# Antibody replacements at the helical face of UPF0147 protein JJE19_06225

The target was UPF0147 protein JJE19_06225, or possibly one domain of it. Its site was a largely helical surface where hydrophobic side chains lay among charged and polar ones, and the binder was an antibody Fv.

Target sequence: MKVADKEEIVKKCTEMLEELMGDITVPRNIRRSTSAVKNKLLNGDDPLAVRVATVISDLDELTANPNVPSHTRALVWSIVSQLETIAVDE

Starting Fv: VH: EVQLVQSGAEVKKPGSSVKVSCKASGGTSKIYTISWVRQAPGQGLEWMGGILHILSTPNYAQKFQGRVTITADESTSTAYMELSSLRSEDTAVYYCARSEYPNLFGLASWGQGTLVTVSS VL: NFMLTQPHSVSESPGKTVTISCTRSSGSIRGVDVYWYQQRPGSAPTTVIYRNTNRPSGVPDRFSGSIDSSSNSASLTISGLKTEDEADYYCQSEGDRGIIVVFGGGTKLTVL

Residues are numbered sequentially along each chain, not by an antibody convention. Every structure, and the effect of every replacement, came from prediction rather than measurement.

At the start, heavy-chain CDR-H2 lay against target K12, M16, S78 and Q82, while CDR-H3 covered target D23, H71, A74 and L75. Light-chain CDR-L3 met target S70, A74 and W77. This Fv served as the first lead.

## CDR-L3 and the heavy-chain loops

Following light-chain E94→R and G98→P, predicted binding was greatly reduced. Light-chain E94 had hydrogen-bonded to target S70, whereas the longer, oppositely charged arginine rested on target W77. Proline lost the glycine's faint contact with W77 and may have constrained the loop. Either replacement could have been responsible, and neither was kept.

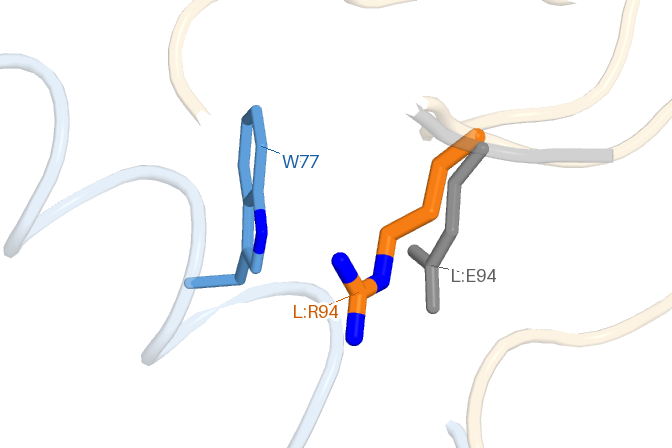
Light-chain E94→R near target W77, with the old binder laid onto the new pose, the old side chain gray, the new one orange and the target blue. Here and below, any dashes link polar atoms that lie close in one sampled model; the description keeps to bonds found in a majority of the models.

Heavy-chain I54→F with P102→R appeared to improve binding in the model. In CDR-H2, phenylalanine lost a backbone hydrogen bond to target K12 but spread across E15 as well as K12 and M16. In CDR-H3, arginine retained the contact with target H71 and added a salt bridge to D23 and a hydrogen bond to T25. Heavy-chain K30 also paired with target E15. Broader packing and complementary charge may both have helped, and this candidate became the current lead.

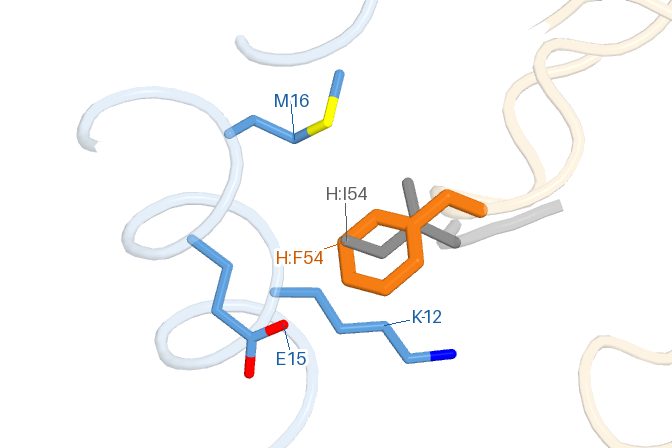
Heavy-chain I54→F beside target K12, E15 and M16.

The candidate carrying heavy-chain Y101→F and light-chain R97→K was predicted to bind less tightly than the current lead. Without its hydroxyl, the ring lost a hydrogen bond to target D23 and moved from H71 to L75. Lysine stayed against target W77 but lacked arginine's salt bridge to D60. With two polar links gone at once, the cause was ambiguous.

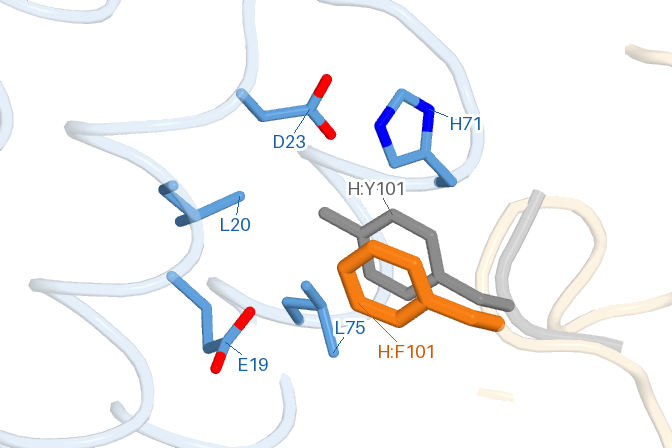
Heavy-chain Y101→F among target E19, L20, D23, H71 and L75.

## CDR-H3 and its surroundings

For heavy-chain Y101→F alone, the prediction was reduced binding. The ring again exchanged its contacts with target D23 and H71 for packing against L75. In this setting, a purely hydrophobic contact apparently could not make up for what tyrosine had provided.

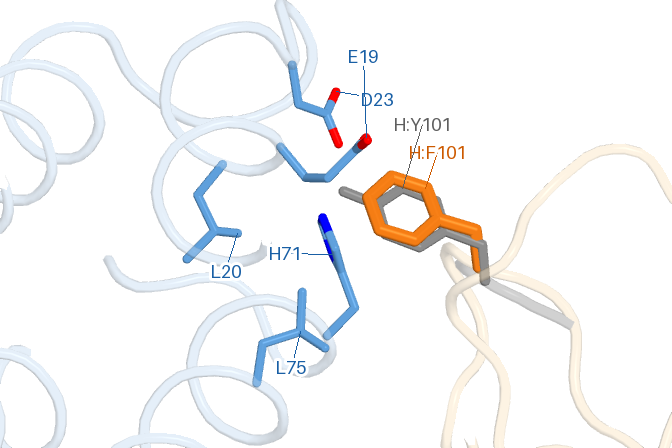
Heavy-chain Y101→F, with target D23, H71 and L75 nearby.

After heavy-chain R102→W was combined with light-chain E94→H and R97→V, modelled binding was reduced. Tryptophan lay against target D23 and T25 without arginine's polar bonds, histidine only grazed target S70, and valine touched target W77 but could not pair with D60. Packing seemed a poor substitute for these polar links, although their separate costs were unresolved.

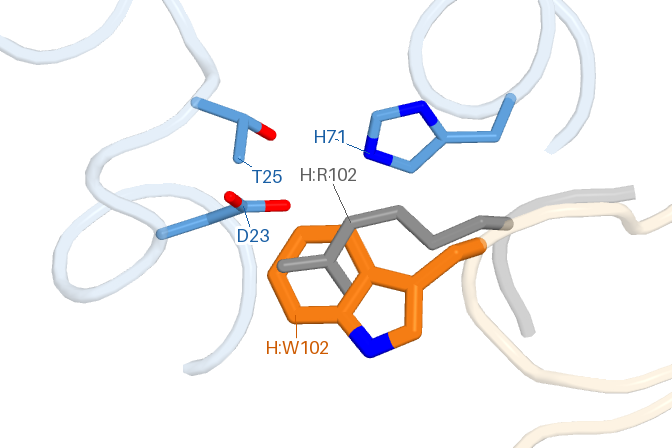
Heavy-chain R102→W beside target D23, T25 and H71.

Heavy-chain L104→S appeared to impair predicted binding severely. Leucine had nestled against target H71, A74 and L75, while the small, polar serine found no lasting partner. Several CDR-H2 contacts vanished too, suggesting that hydrophobic bulk here helped seat the neighbouring loop. The current lead stayed.

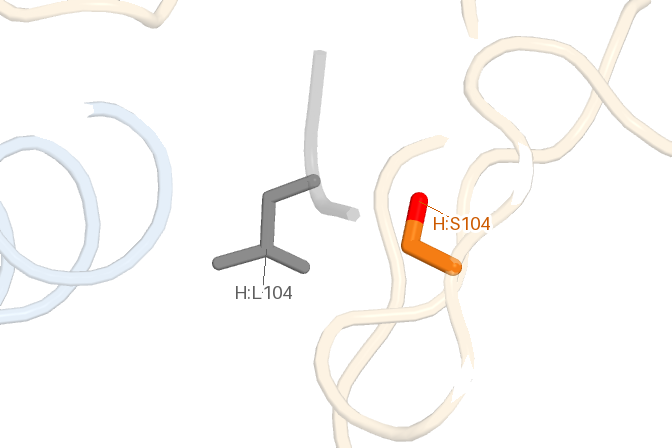
Heavy-chain L104→S, with the old binder laid onto the new pose and no target residue close enough to draw.

## CDR-H2, CDR-H3 and the light-chain edge

The heavy-chain H53→I candidate was computed to bind more tightly than the current lead, and replaced it. Neither side chain at this CDR-H2 position made a sustained contact with the target, and heavy-chain R102 lost its packing against target H71. The contacts did not explain the gain.

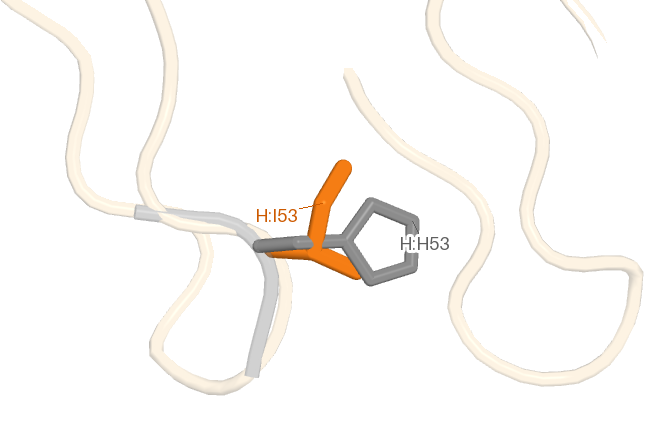
Heavy-chain H53→I, with no target residue near enough to show.

When heavy-chain Y101→F was tried on this new background, the prediction was weaker binding. Tyrosine had hydrogen-bonded to target D23 and touched D23, H71 and L75, but phenylalanine retained only H71. The hydroxyl may have helped hold the ring in place in this version of the loop.

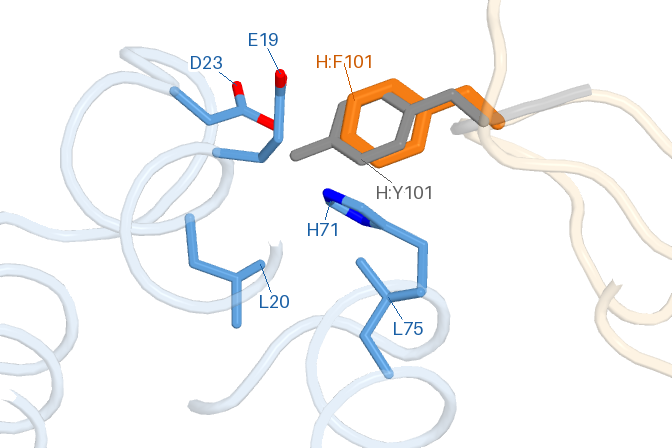
Heavy-chain Y101→F facing target E19, L20, D23, H71 and L75.

Following heavy-chain Y101→F and L104→I together with light-chain G95→L, predicted binding was enhanced. Phenylalanine again gave up the hydrogen bond, but now lay across target E19, L20, D23 and L75. Isoleucine kept target H71 and L75 while releasing A74. Light-chain position 95 had no stable target contact before or after, although its neighbour D96 gained a hydrogen bond to target S70.

All three replacements entered the current lead. Since Y101→F alone had been unfavourable, its companions either outweighed its cost or let the ring settle differently.

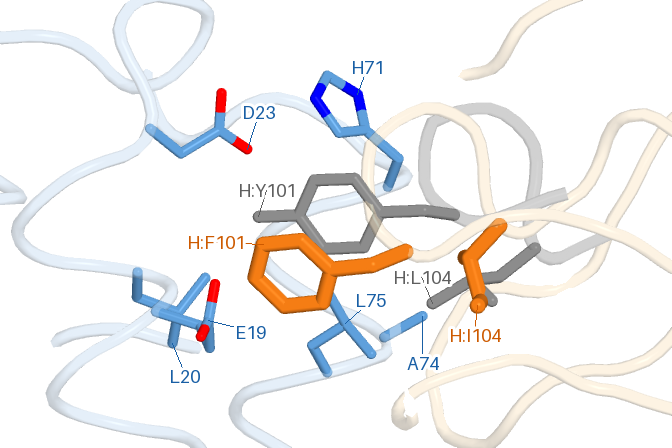
Heavy-chain Y101→F and L104→I among target E19, L20, D23, H71, A74 and L75.

The heavy-chain reversions F101→Y and I104→L, with light-chain R97→K, appeared to impair binding in the model. Tyrosine regained its bond to target D23 but left E19 and L20, while leucine touched the same residues as isoleucine. Lysine lost the hydrogen bond that arginine now made to the backbone of target T63, and merely brushed W77. Restoring one hydrogen bond thus did not guarantee a better interface.

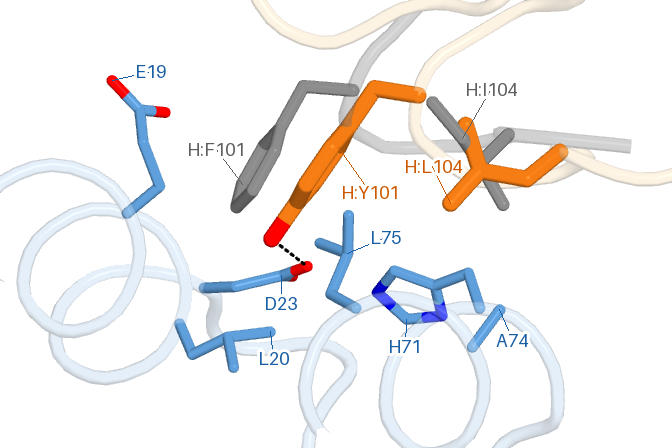
Heavy-chain F101→Y and I104→L among target E19, L20, D23, H71, A74 and L75.

The candidate with heavy-chain L55→E and F101→Y plus light-chain G98→F was predicted to bind far less tightly than the current lead. It could not be placed reliably on the target, so its contacts were unknown. Heavy-chain L55 had rested on target K12, M16, S78 and Q82, and burying a charge beside methionine could have been costly. The other replacements, including a large ring in place of glycine, might also have contributed.

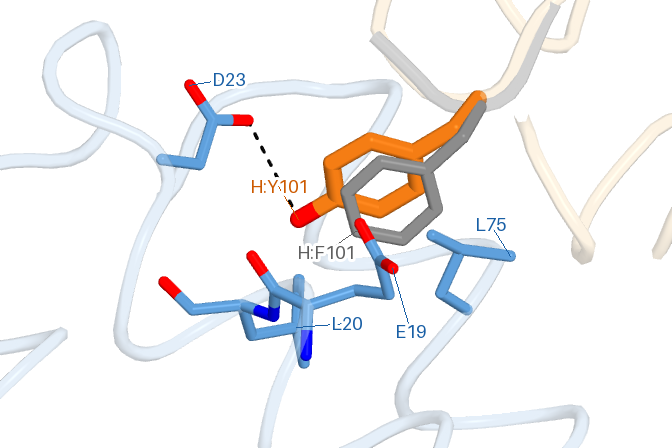
Heavy-chain F101→Y with target E19, L20, D23 and L75.

For light-chain R97→K alone, the prediction was essentially unchanged binding, and the current lead stayed. Lysine kept the contact with target W77, losing both the bond to T63 and a close approach to the positively charged R73. Those effects may have cancelled. This suggested that the earlier double reversion had suffered mainly from its heavy-chain replacements at 101 and 104.

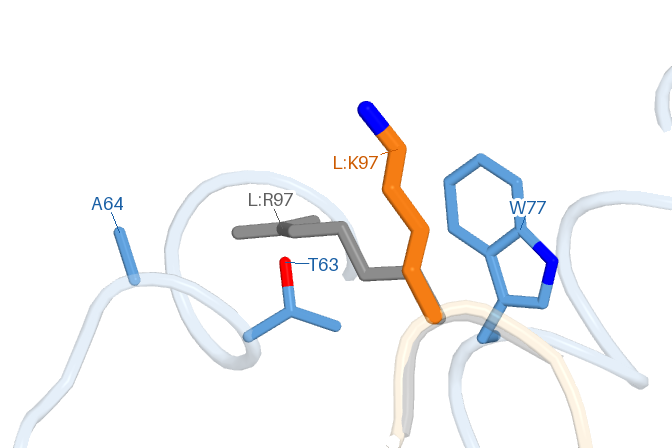
Light-chain R97→K near target T63, A64 and W77.

## CDR-H2 beside target M16 and S78

Following heavy-chain L52→Y, computed binding was reduced. Leucine had only skimmed target M16 and S78, whereas tyrosine pressed against L75 and S78 and hydrogen-bonded to the latter. However, heavy-chain L55 lost target S78, heavy-chain R102 lost its salt bridge to D23, and light-chain D96 lost its bond to S70. The larger ring seemed to gain local contacts at the expense of the wider fit.

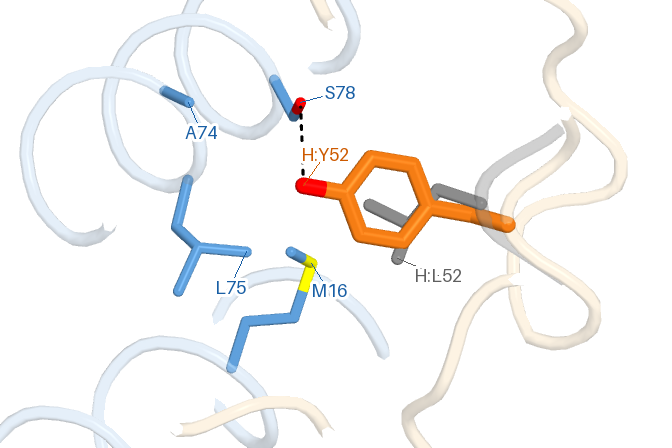
Heavy-chain L52→Y beside target M16, A74, L75 and S78.

Heavy-chain L52→W with L55→Y appeared to weaken predicted binding. Tryptophan reached target M16, L75 and S78, and tyrosine kept leucine's partners while adding a hydrogen bond to S78. Meanwhile, heavy-chain F54 lost target M16 and light-chain D96 lost target S70. Crowding was again a plausible cause, and neither replacement was kept.

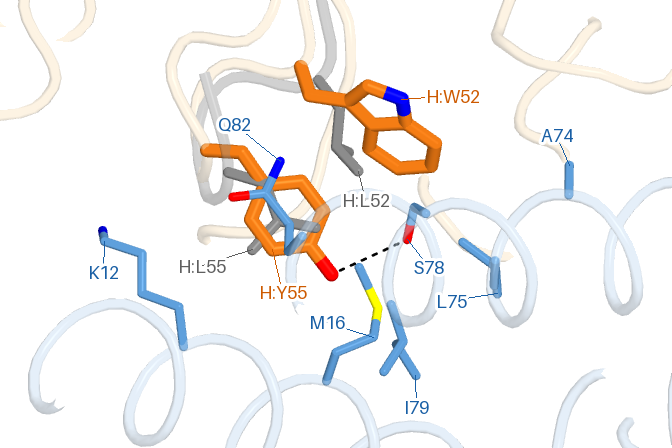
Heavy-chain L52→W and L55→Y near target K12, M16, L75, S78 and Q82.

## The aromatic residues of CDR-H3

The candidate with heavy-chain F101→S and F105→S plus light-chain R97→Q was expected to bind far less tightly than the current lead. Heavy-chain S101 no longer held the target patch around L20 and L75, and S105 only grazed target S70 and H71, where phenylalanine had covered H71 and A74. Glutamine made a backbone hydrogen bond with target W77, while heavy-chain R102 switched from target D23 to E19. Removing two rings probably stripped away important packing, though no single replacement was isolated.

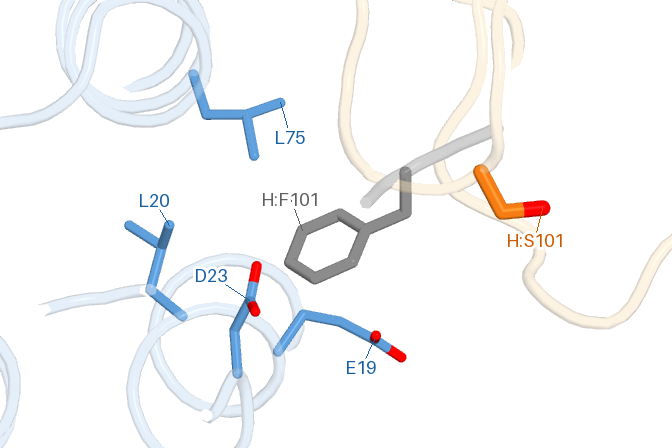
Heavy-chain F101→S beside target E19, L20, D23 and L75.

## The whole interface

The best design carried heavy-chain H53→I, I54→F, Y101→F, P102→R and L104→I, with light-chain G95→L. It was predicted to bind far better than the starting Fv, through a confidently modelled interface.

Final Fv: VH: EVQLVQSGAEVKKPGSSVKVSCKASGGTSKIYTISWVRQAPGQGLEWMGGILIFLSTPNYAQKFQGRVTITADESTSTAYMELSSLRSEDTAVYYCARSEFRNIFGLASWGQGTLVTVSS VL: NFMLTQPHSVSESPGKTVTISCTRSSGSIRGVDVYWYQQRPGSAPTTVIYRNTNRPSGVPDRFSGSIDSSSNSASLTISGLKTEDEADYYCQSELDRGIIVVFGGGTKLTVL

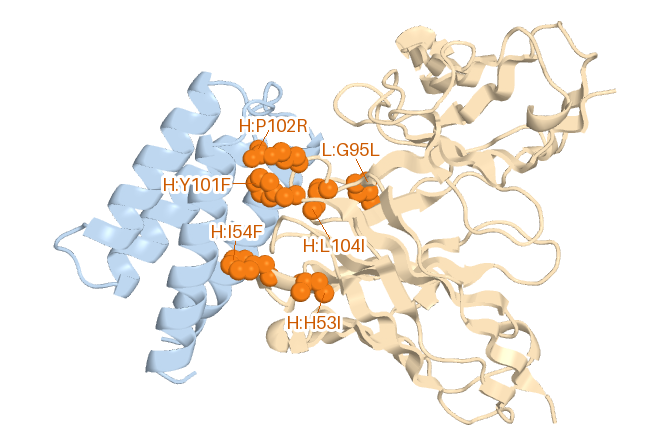
The final complex, with the target pale blue, the binder pale orange and the side chains that differ from the start as orange spheres.

The predictions favoured a hydrophobic CDR-H3 over target L20, H71, A74 and L75, with aromatic rings at heavy-chain 101 and 105 and a branched aliphatic residue at 104. Phenylalanine at 101 was favoured only alongside heavy-chain I104 and light-chain L95, and tyrosine did better otherwise. In CDR-H2, the preferred arrangement placed heavy-chain F54 and L55 against target K12 and M16, with isoleucine at 53 and a modest leucine at 52.

Around this core, the favoured design paired heavy-chain K30, E74 and R102 with target E15, K12 and D23, respectively, and light-chain E94 and D96 with target S70. Light-chain 97 accepted arginine or lysine against target W77. The predictions argued against serine in the hydrophobic core and bulky rings at heavy-chain 52. They also disfavoured combinations that put a charge at heavy-chain 55 or removed light-chain E94 or heavy-chain R102.